Researcher: A tryptophan sits among arginines at this site on the target, UPF0310 protein SAMN02982922_1363.

The target sequence is MTRYWIGVAAARHVRIAVENSFAMFAHGRHSAALRTRPGDWVAYYSPREGMNEGAEVRAFTAIGRILPGEPHEQLMTAAGDTGWQRNAEWLPARKADIYPLLDRFSFVRDRGHWGMYFRKSLFPVEPVDFALIAEAMGVADAFGRAGTQED

The starting minibinder is SKAELIREALRVFLREVRRLDERRPVEDWTPEDRAEYDGAEEVALEFVAAVLGVDPDELDTAGLEDEFEVR

The predicted pose of the binder on its target:
């Protein structure tokens, strides 16, 4: 069964992932990469430009699909730190501010504490919630067409 | 059971996260707030890893919360 994910990452890191056609979650933890499967959908939410610094973004910054293949380890820093990533394809989407979506998400039960859900680095959502993100990012049609090719 | 030990560790972690959120919303956390969160997370992961006999680096709290349905 195809799952639909929100991943939380700094916008700077999402741009690198999009430019290099990969997905990485939870700072490259192997266990996070293993939670996804080929064919799963992922949308990145970015709170800020950097990890704990830089301009606020508070928007969905990428949306795409996990491609075939196993998770693989990649060097992330000159100090030798590595991260686990999967190949991914990313749709030509526009950013979507999170605030208009908060009252529409089925999983946001406490609007006053909505950030609690997005403290998680990678979490599954219902298809209806993912469709809201795809619509807001301007790729509802591409998302729908790609979905019809799944078994 | 091992499952109940893991669920309890996750509940303890989530209690700390909620305390931080009550102090100020997650979207407004300071680096100090994030460090407290990271510390609480590390304690939970080390405990669960010990229960399961695995390296803590093979676990993450988001995955454990999903698998064990802890909220």
């Amino acid at each position: 069964m195809t799952r639909y994910w929100i991943g939380v990452a700094a916008a700077r890191h999402v741009r690198i992932a999009v430019e290099n056609s990969f997905a990485m979650f939870a700072h490259g933890r192997h266990s996070a990469a293993l939670r996804t499967r080929p064919g799963d959908w992922v949308a990145y939410y970015s709170p800020r430009e950097g990890m704990n610094e830089g301009a606020e973004v508070r928007a969905f910054t990428a949306i795409g699909r996990i491609l075939p293949g196993e998770p693989h380890e990649q060097l992330m820093t000159a100090a030798g730190d590595t991260g686990w990533q999967r190949n991914a394809e990313w749709l030509p989407a526009r950013k979507a501010d999170i605030y208009p979506l908060l009252d529409r998400f089925s999983f946001v039960r406490d609007r006053g504490h909505w950030g609690m859900y997005f403290r998680k680095s990678l979490f599954p959502v219902e298809p209806v919630d993912f469709a809201l993100i795809a619509e807001a990012m301007g790729v509802a049609d591409a998302f729908g067409r790609a979905g019809t090719q799944e078994d | 059971s091992k499952a109940e030990l893991i669920r309890e560790a996750l509940r303890v972690f989530l209690r700390e996260v909620r305390r931080l959120d009550e102090r100020r919303p997650v979207e407004d956390w300071t680096p100090e707030d994030r460090a407290e969160y990271d510390g609480a997370e590390e304690v939970a992961l080390e405990f669960v890893a010990a229960v399961l006999g695995v390296d803590p680096d093979e676990l993450d709290t988001a995955g454990l919360e999903d698998e064990f349905e802890v909220r």

Modeller: That tryptophan is target W114. All structures and outcomes here are computed predictions, untested by experiment. Mutations are always in the binder, and their contact partners in the target.

Researcher: Helix residue F13 grazes R119, and loop residue P56 hydrogen-bonds to R29 through its backbone. Would one anticipate weaker binding with F13→I/P56→Q?

Modeller: Yes, much weaker, with no reliable placement on the target. Proline's rigidity may position that backbone, though F13→I could also be responsible.

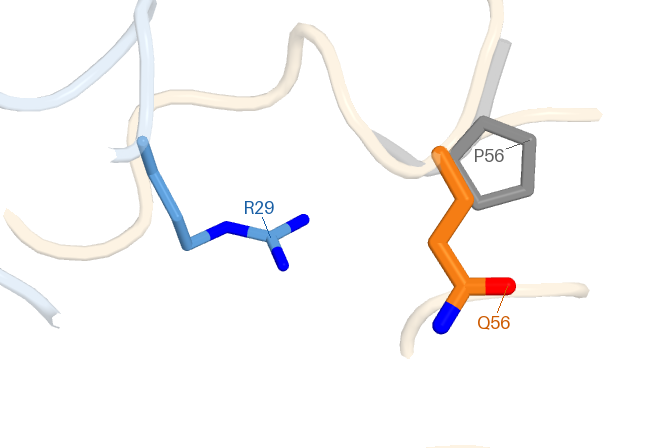
P56→Q near target R29, overlaid on the earlier pose, with the old side chain gray, the new orange and the target blue. In every panel, a dashed line is a polar contact in that particular model; only those that persist from model to model count as bonds in the text.

Researcher: In another loop, V26 rests against G115 and M116, while E27 packs against and hydrogen-bonds to R58 and W114. Tell me what V26→T/E27→V does to affinity.

Modeller: It lowers predicted affinity sharply, leaving the docking uncertain. Valine cannot replace glutamate's side-chain hydrogen bond, and threonine brings a hydroxyl to a nonpolar contact.

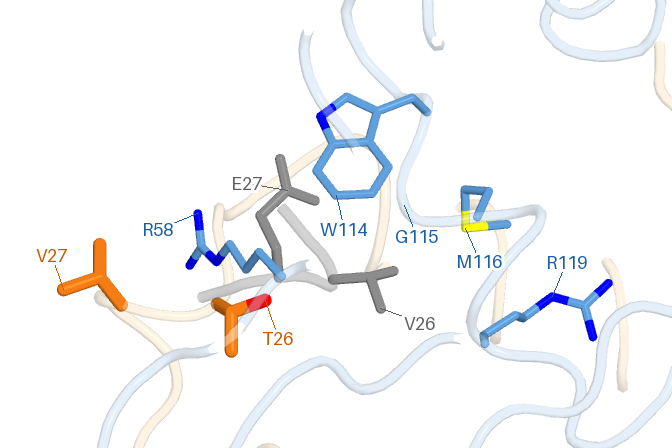
V26→T/E27→V overlaid on the earlier pose, near target R58, W114 and M116.

Researcher: Besides E27 at W114, loop residue D60 bonds to S31 and R35, and helix residue E65 forms salt bridges with R119 and K120. Does E27→D/D60→E/E65→A damage the interface?

Modeller: Yes, binding likely suffers badly, and no dependable complex emerges. Alanine removes a charge, while the other swaps alter reach; either could matter.

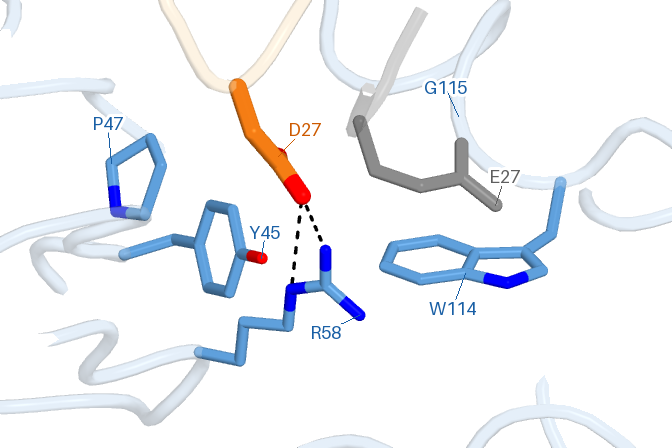
E27→D near target R58 and W114.

Researcher: Is the binder improved by E27→I/P56→K, at the W114 and R29 contacts?

Modeller: It appears not; predicted binding worsens greatly, without a settled position. Losing both a carboxylate and a backbone constraint may unsettle both loops.

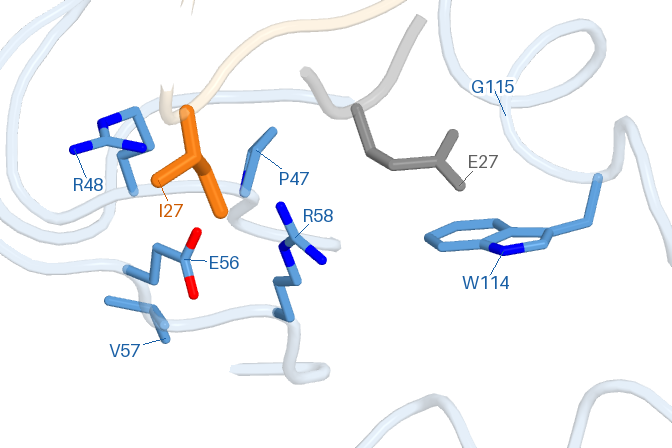
E27→I overlaid on the earlier pose, near target R58 and W114.

Researcher: Helix residue L14 brushes R119, loop residue D57 brushes R29, and D60 holds S31 and R35. What happens with L14→E/D57→I/D60→G?

Modeller: Predicted binding gets far weaker, and the arrangement is unresolved. The loop sheds acids beside arginines, which plausibly costs attraction.

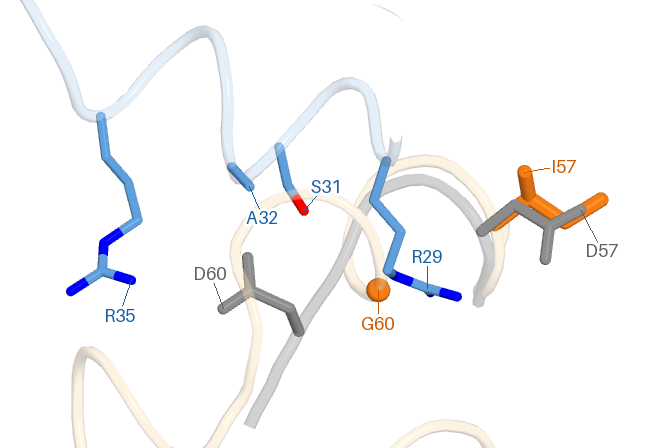
D57→I/D60→G overlaid on the earlier pose, near target R29, S31 and R35.

Researcher: R15 has no lasting contact, V26 meets M116, and D60 pairs with R35. Would one anticipate weaker binding from R15→K/V26→P/D60→N?

Modeller: Yes, far weaker, with no trustworthy docking. Asparagine keeps aspartate's size but lacks its charge, a possible cause among these changes.

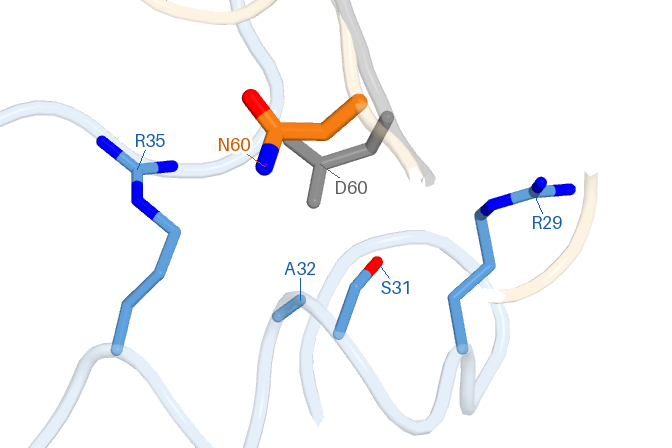
D60→N overlaid on the earlier pose, near target S31 and R35.

Researcher: E16, in the first helix, has no steady partner; R34, in the second, skims N52. Tell me what E16→A/R34→Y does to affinity.

Modeller: It raises predicted affinity, making this the running best. Y34 packs against N52, Y37 gains a hydrogen bond to R119, and E58's backbone gains one to S31, although the E65–K120 and D66–R3 salt bridges disappear. Tyrosine's ring may offer a better packing surface, and helix-friendly A16 may contribute.

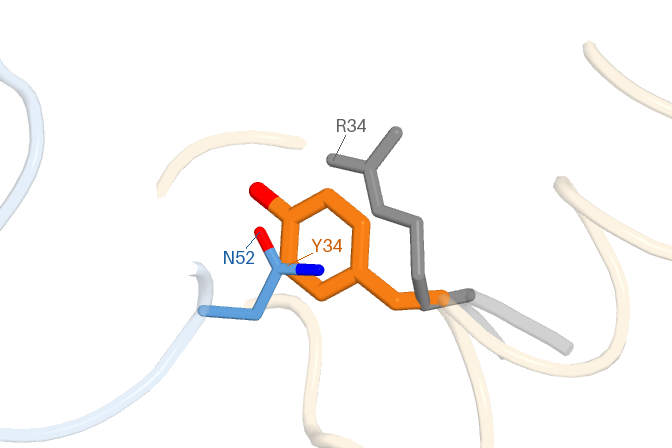
R34→Y beside target N52.

Researcher: R18 grazes M116, E27 holds R58 and W114, and E65 pairs with R119. Does R18→G/E27→K/E65→F damage this new design's interface?

Modeller: Yes, binding likely suffers severely; the binder finds no clear seat. Lysine near R58 could be repelled, phenylalanine cannot form a salt bridge, and glycine may loosen the helix.

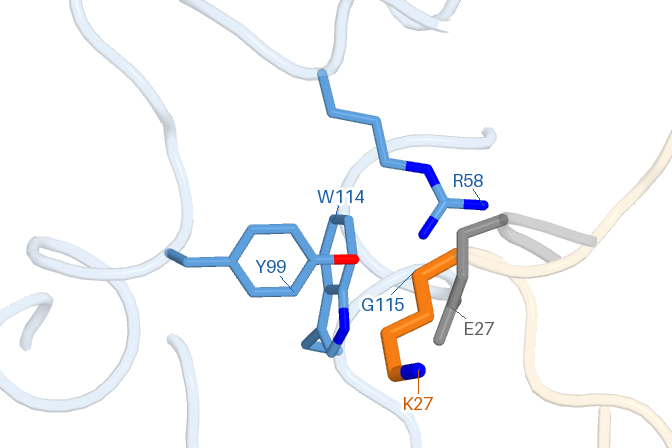
E27→K overlaid on the earlier pose, near target R58 and W114.

Researcher: L14 skims R119, V26 covers G115 and M116, and Y34 meets N52. Is the binder improved by L14→M/V26→I/Y34→N?

Modeller: It appears not; predicted binding worsens greatly. M14 and I26 both pack against R119, I26 leaves M116, and N34 still meets N52. The D28–R58 salt bridge and Y37–R119 hydrogen bond vanish, perhaps because the new packing displaces them.

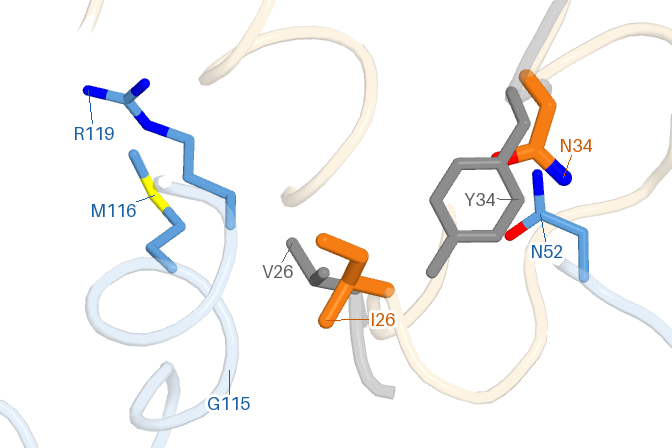
V26→I/Y34→N near target N52, M116 and R119.

Researcher: Helix residue E22 has no regular contact, while V26 lies against G115 and M116. What happens with E22→R/V26→P?

Modeller: Predicted binding gets weaker. Proline keeps valine's partners and R22 finds none, so contacts don't explain it. Added positive charge may suit this basic site poorly.

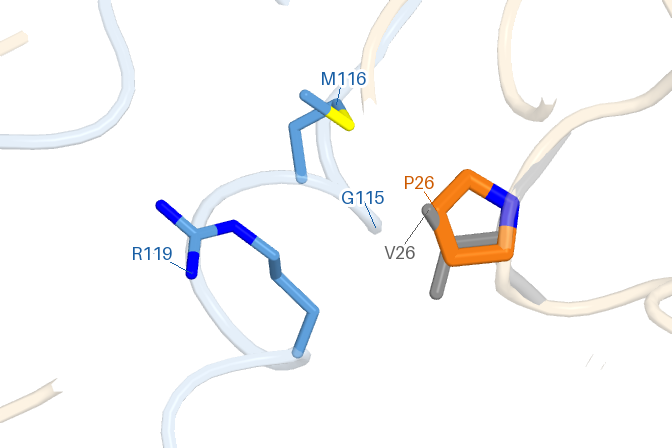
V26→P near target G115 and M116.

Researcher: G39 and A44, in the second helix, make no steady contact. Would one anticipate weaker binding from V26→P/G39→A/A44→L?

Modeller: No, comparable binding is anticipated, so the running best stands. P26 keeps G115 and M116, A39 and L44 stay clear, and D60 gains packing against A32. Compact, nonpolar proline seems tolerable in this combination.

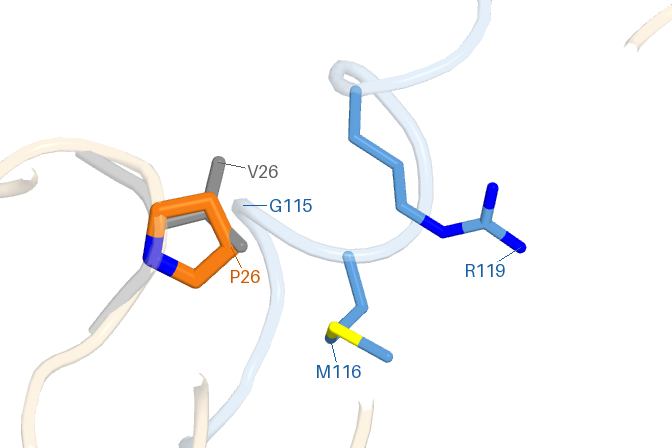
V26→P beside target G115, M116 and R119.

Researcher: E27 reaches R58 and W114, and E65 reaches R119. Tell me what E27→D/E65→D does to affinity.

Modeller: Predicted affinity plunges, and the placement becomes doubtful. Charge is preserved, so length probably matters at one or both positions.

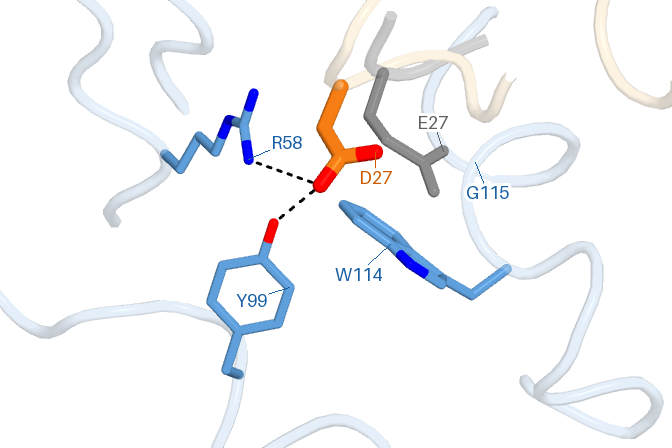
E27→D beside target R58 and W114.

Researcher: With E27 at W114 and D60 hydrogen-bonded to S31, does E27→D/D60→N damage the interface?

Modeller: Yes, binding likely suffers heavily, without a credible complex. Shortening one acid or neutralizing the other may spoil the hydrogen bonding.

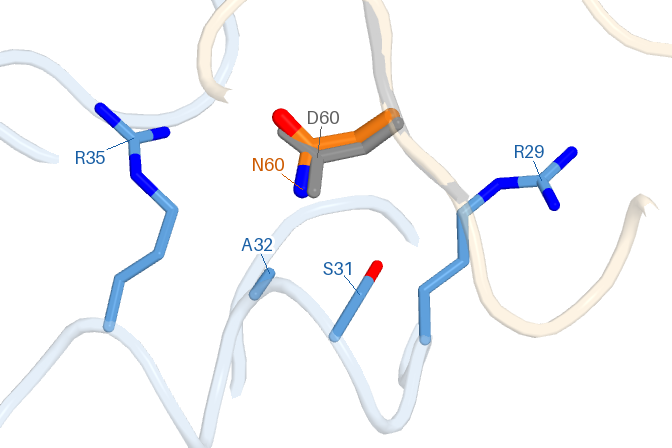
D60→N overlaid on the earlier pose, near target S31 and R35.

Researcher: V26 sits against G115 and M116, D57 grazes R29, and D60 bonds to S31. Is the binder improved by V26→Y/D57→Q/D60→R?

Modeller: It appears not; predicted binding is far worse and the docking unclear. Tyrosine may crowd the helix, and R60 would bring positive charge near R35.

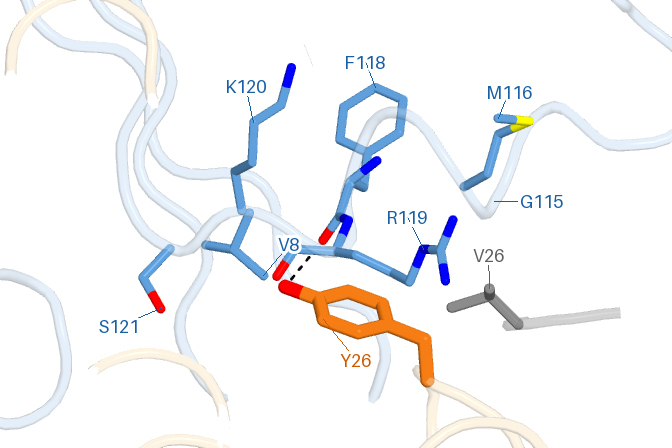
V26→Y near target G115, M116 and R119.

Researcher: P31, A40 and A44 lie in the second helix, with no consistent target contact. What happens with P31→A/A40→L/A44→L?

Modeller: Predicted binding improves, and this becomes the running best. The new residues remain off the interface, yet D60 packs against A32, E65 packs against K120, and D66 regains its R3 salt bridge. The leucines may firm up the fold, though no mutation is isolated and A44→L earlier accompanied no gain.

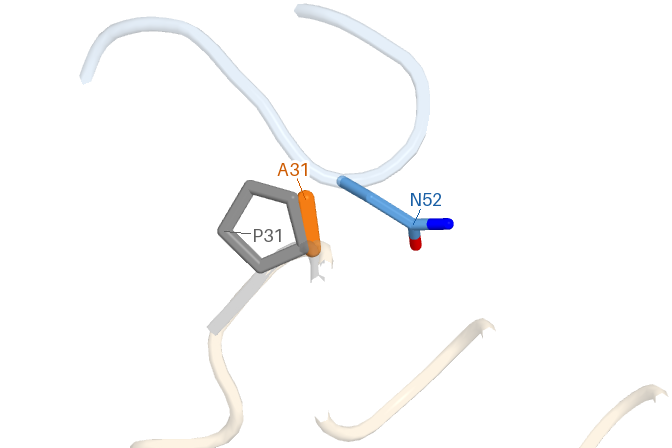
P31→A, with target N52 drawn.

Researcher: D21, in the first helix, hydrogen-bonds to H113 and touches M116. D66, in the third, pairs with R3 and R35 and touches P124. Would one anticipate weaker binding from D21→S/D66→Y?

Modeller: Yes, much weaker, with no convincing placement. Serine may fall short of H113, and tyrosine cannot balance the arginines' charge.

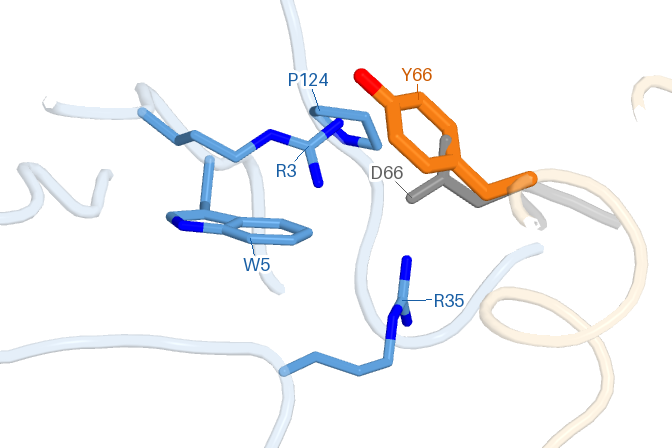
D66→Y overlaid on the earlier pose, near target R3, R35 and P124.

Researcher: F13 grazes R119, Y37 packs against and hydrogen-bonds to it, and D60 engages S31, A32 and R35. Tell me what F13→S/Y37→D/D60→W does to affinity.

Modeller: It lowers predicted affinity steeply, leaving the complex ill-defined. The rings near R119 are gone, and bulky tryptophan probably cannot reproduce aspartate's polar network.

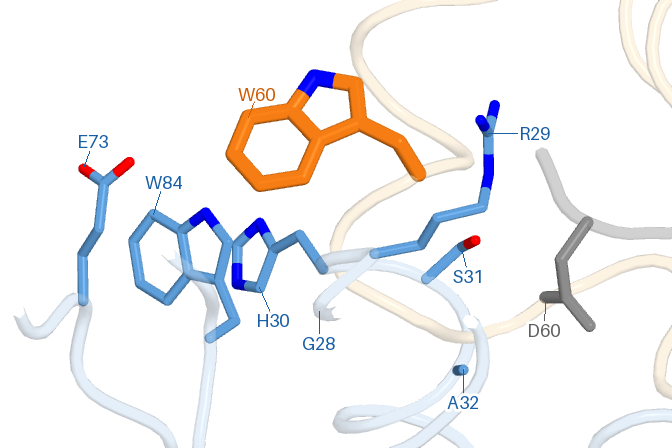
D60→W overlaid on the earlier pose, near target R29, S31 and A32.

Researcher: Y37 holds R119, D57 skims R29 and S31, and E65 meets R119 and K120. Does Y37→D/D57→A/E65→F damage the interface?

Modeller: Yes, binding likely suffers greatly, and no firm docking appears. Moving the acid to position 37 and the ring to 65 may leave neither positioned for R119.

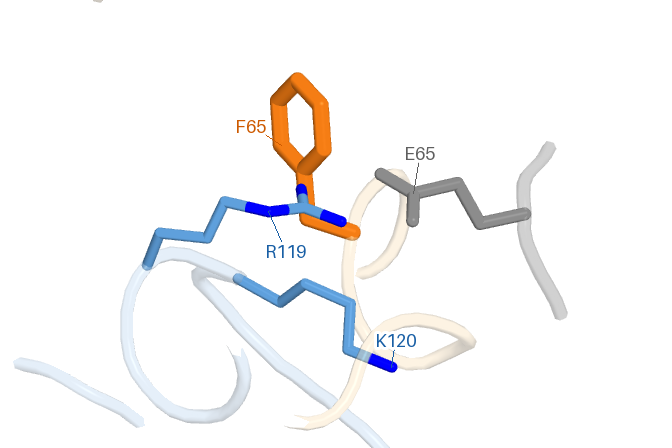
E65→F overlaid on the earlier pose, near target R119 and K120.

Researcher: Which design is best overall?

Modeller: The one carrying E16→A/P31→A/R34→Y/A40→L/A44→L. It is predicted to bind far better than the start, with a confidently modelled interface.

Its sequence is SKAELIREALRVFLRAVRRLDERRPVEDWTAEDYAEYDGLEEVLLEFVAAVLGVDPDELDTAGLEDEFEVR

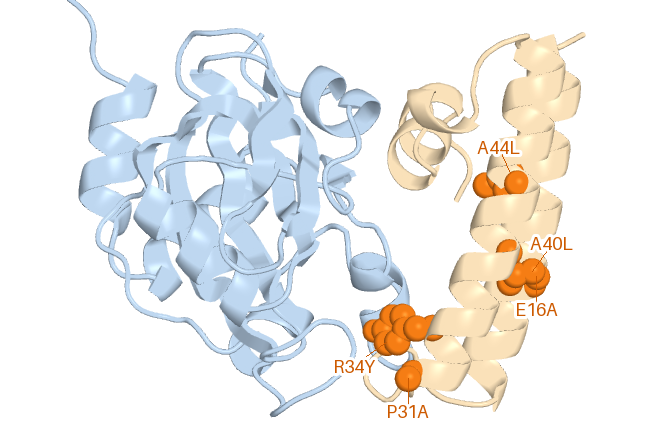
The final complex, with the target pale blue, the binder pale orange and mutated side chains as orange spheres.

Researcher: What does this target want from a binder?

Modeller: The predictions favor precisely placed acids: E27 at R58 and W114, D28 at R58 despite nearby target E56, D60 at S31 and R35, E65 at R119, D66 at R3 and R35, and D21 at H113. They also favor compact nonpolar V17 and V26 against M116, tyrosines at 34 and 37 against N52 and R119, and the backbone of P56 and L59 meeting R29. Alanines and leucines away from the interface may support this arrangement.

Mutations always came in groups, so individual roles remain inferences. Still, the predictions argue against resizing or neutralizing the acids at 27, 60 and 65, enlarging position 26, replacing P56 or the tyrosines, and adding positive charge opposite the target's arginines.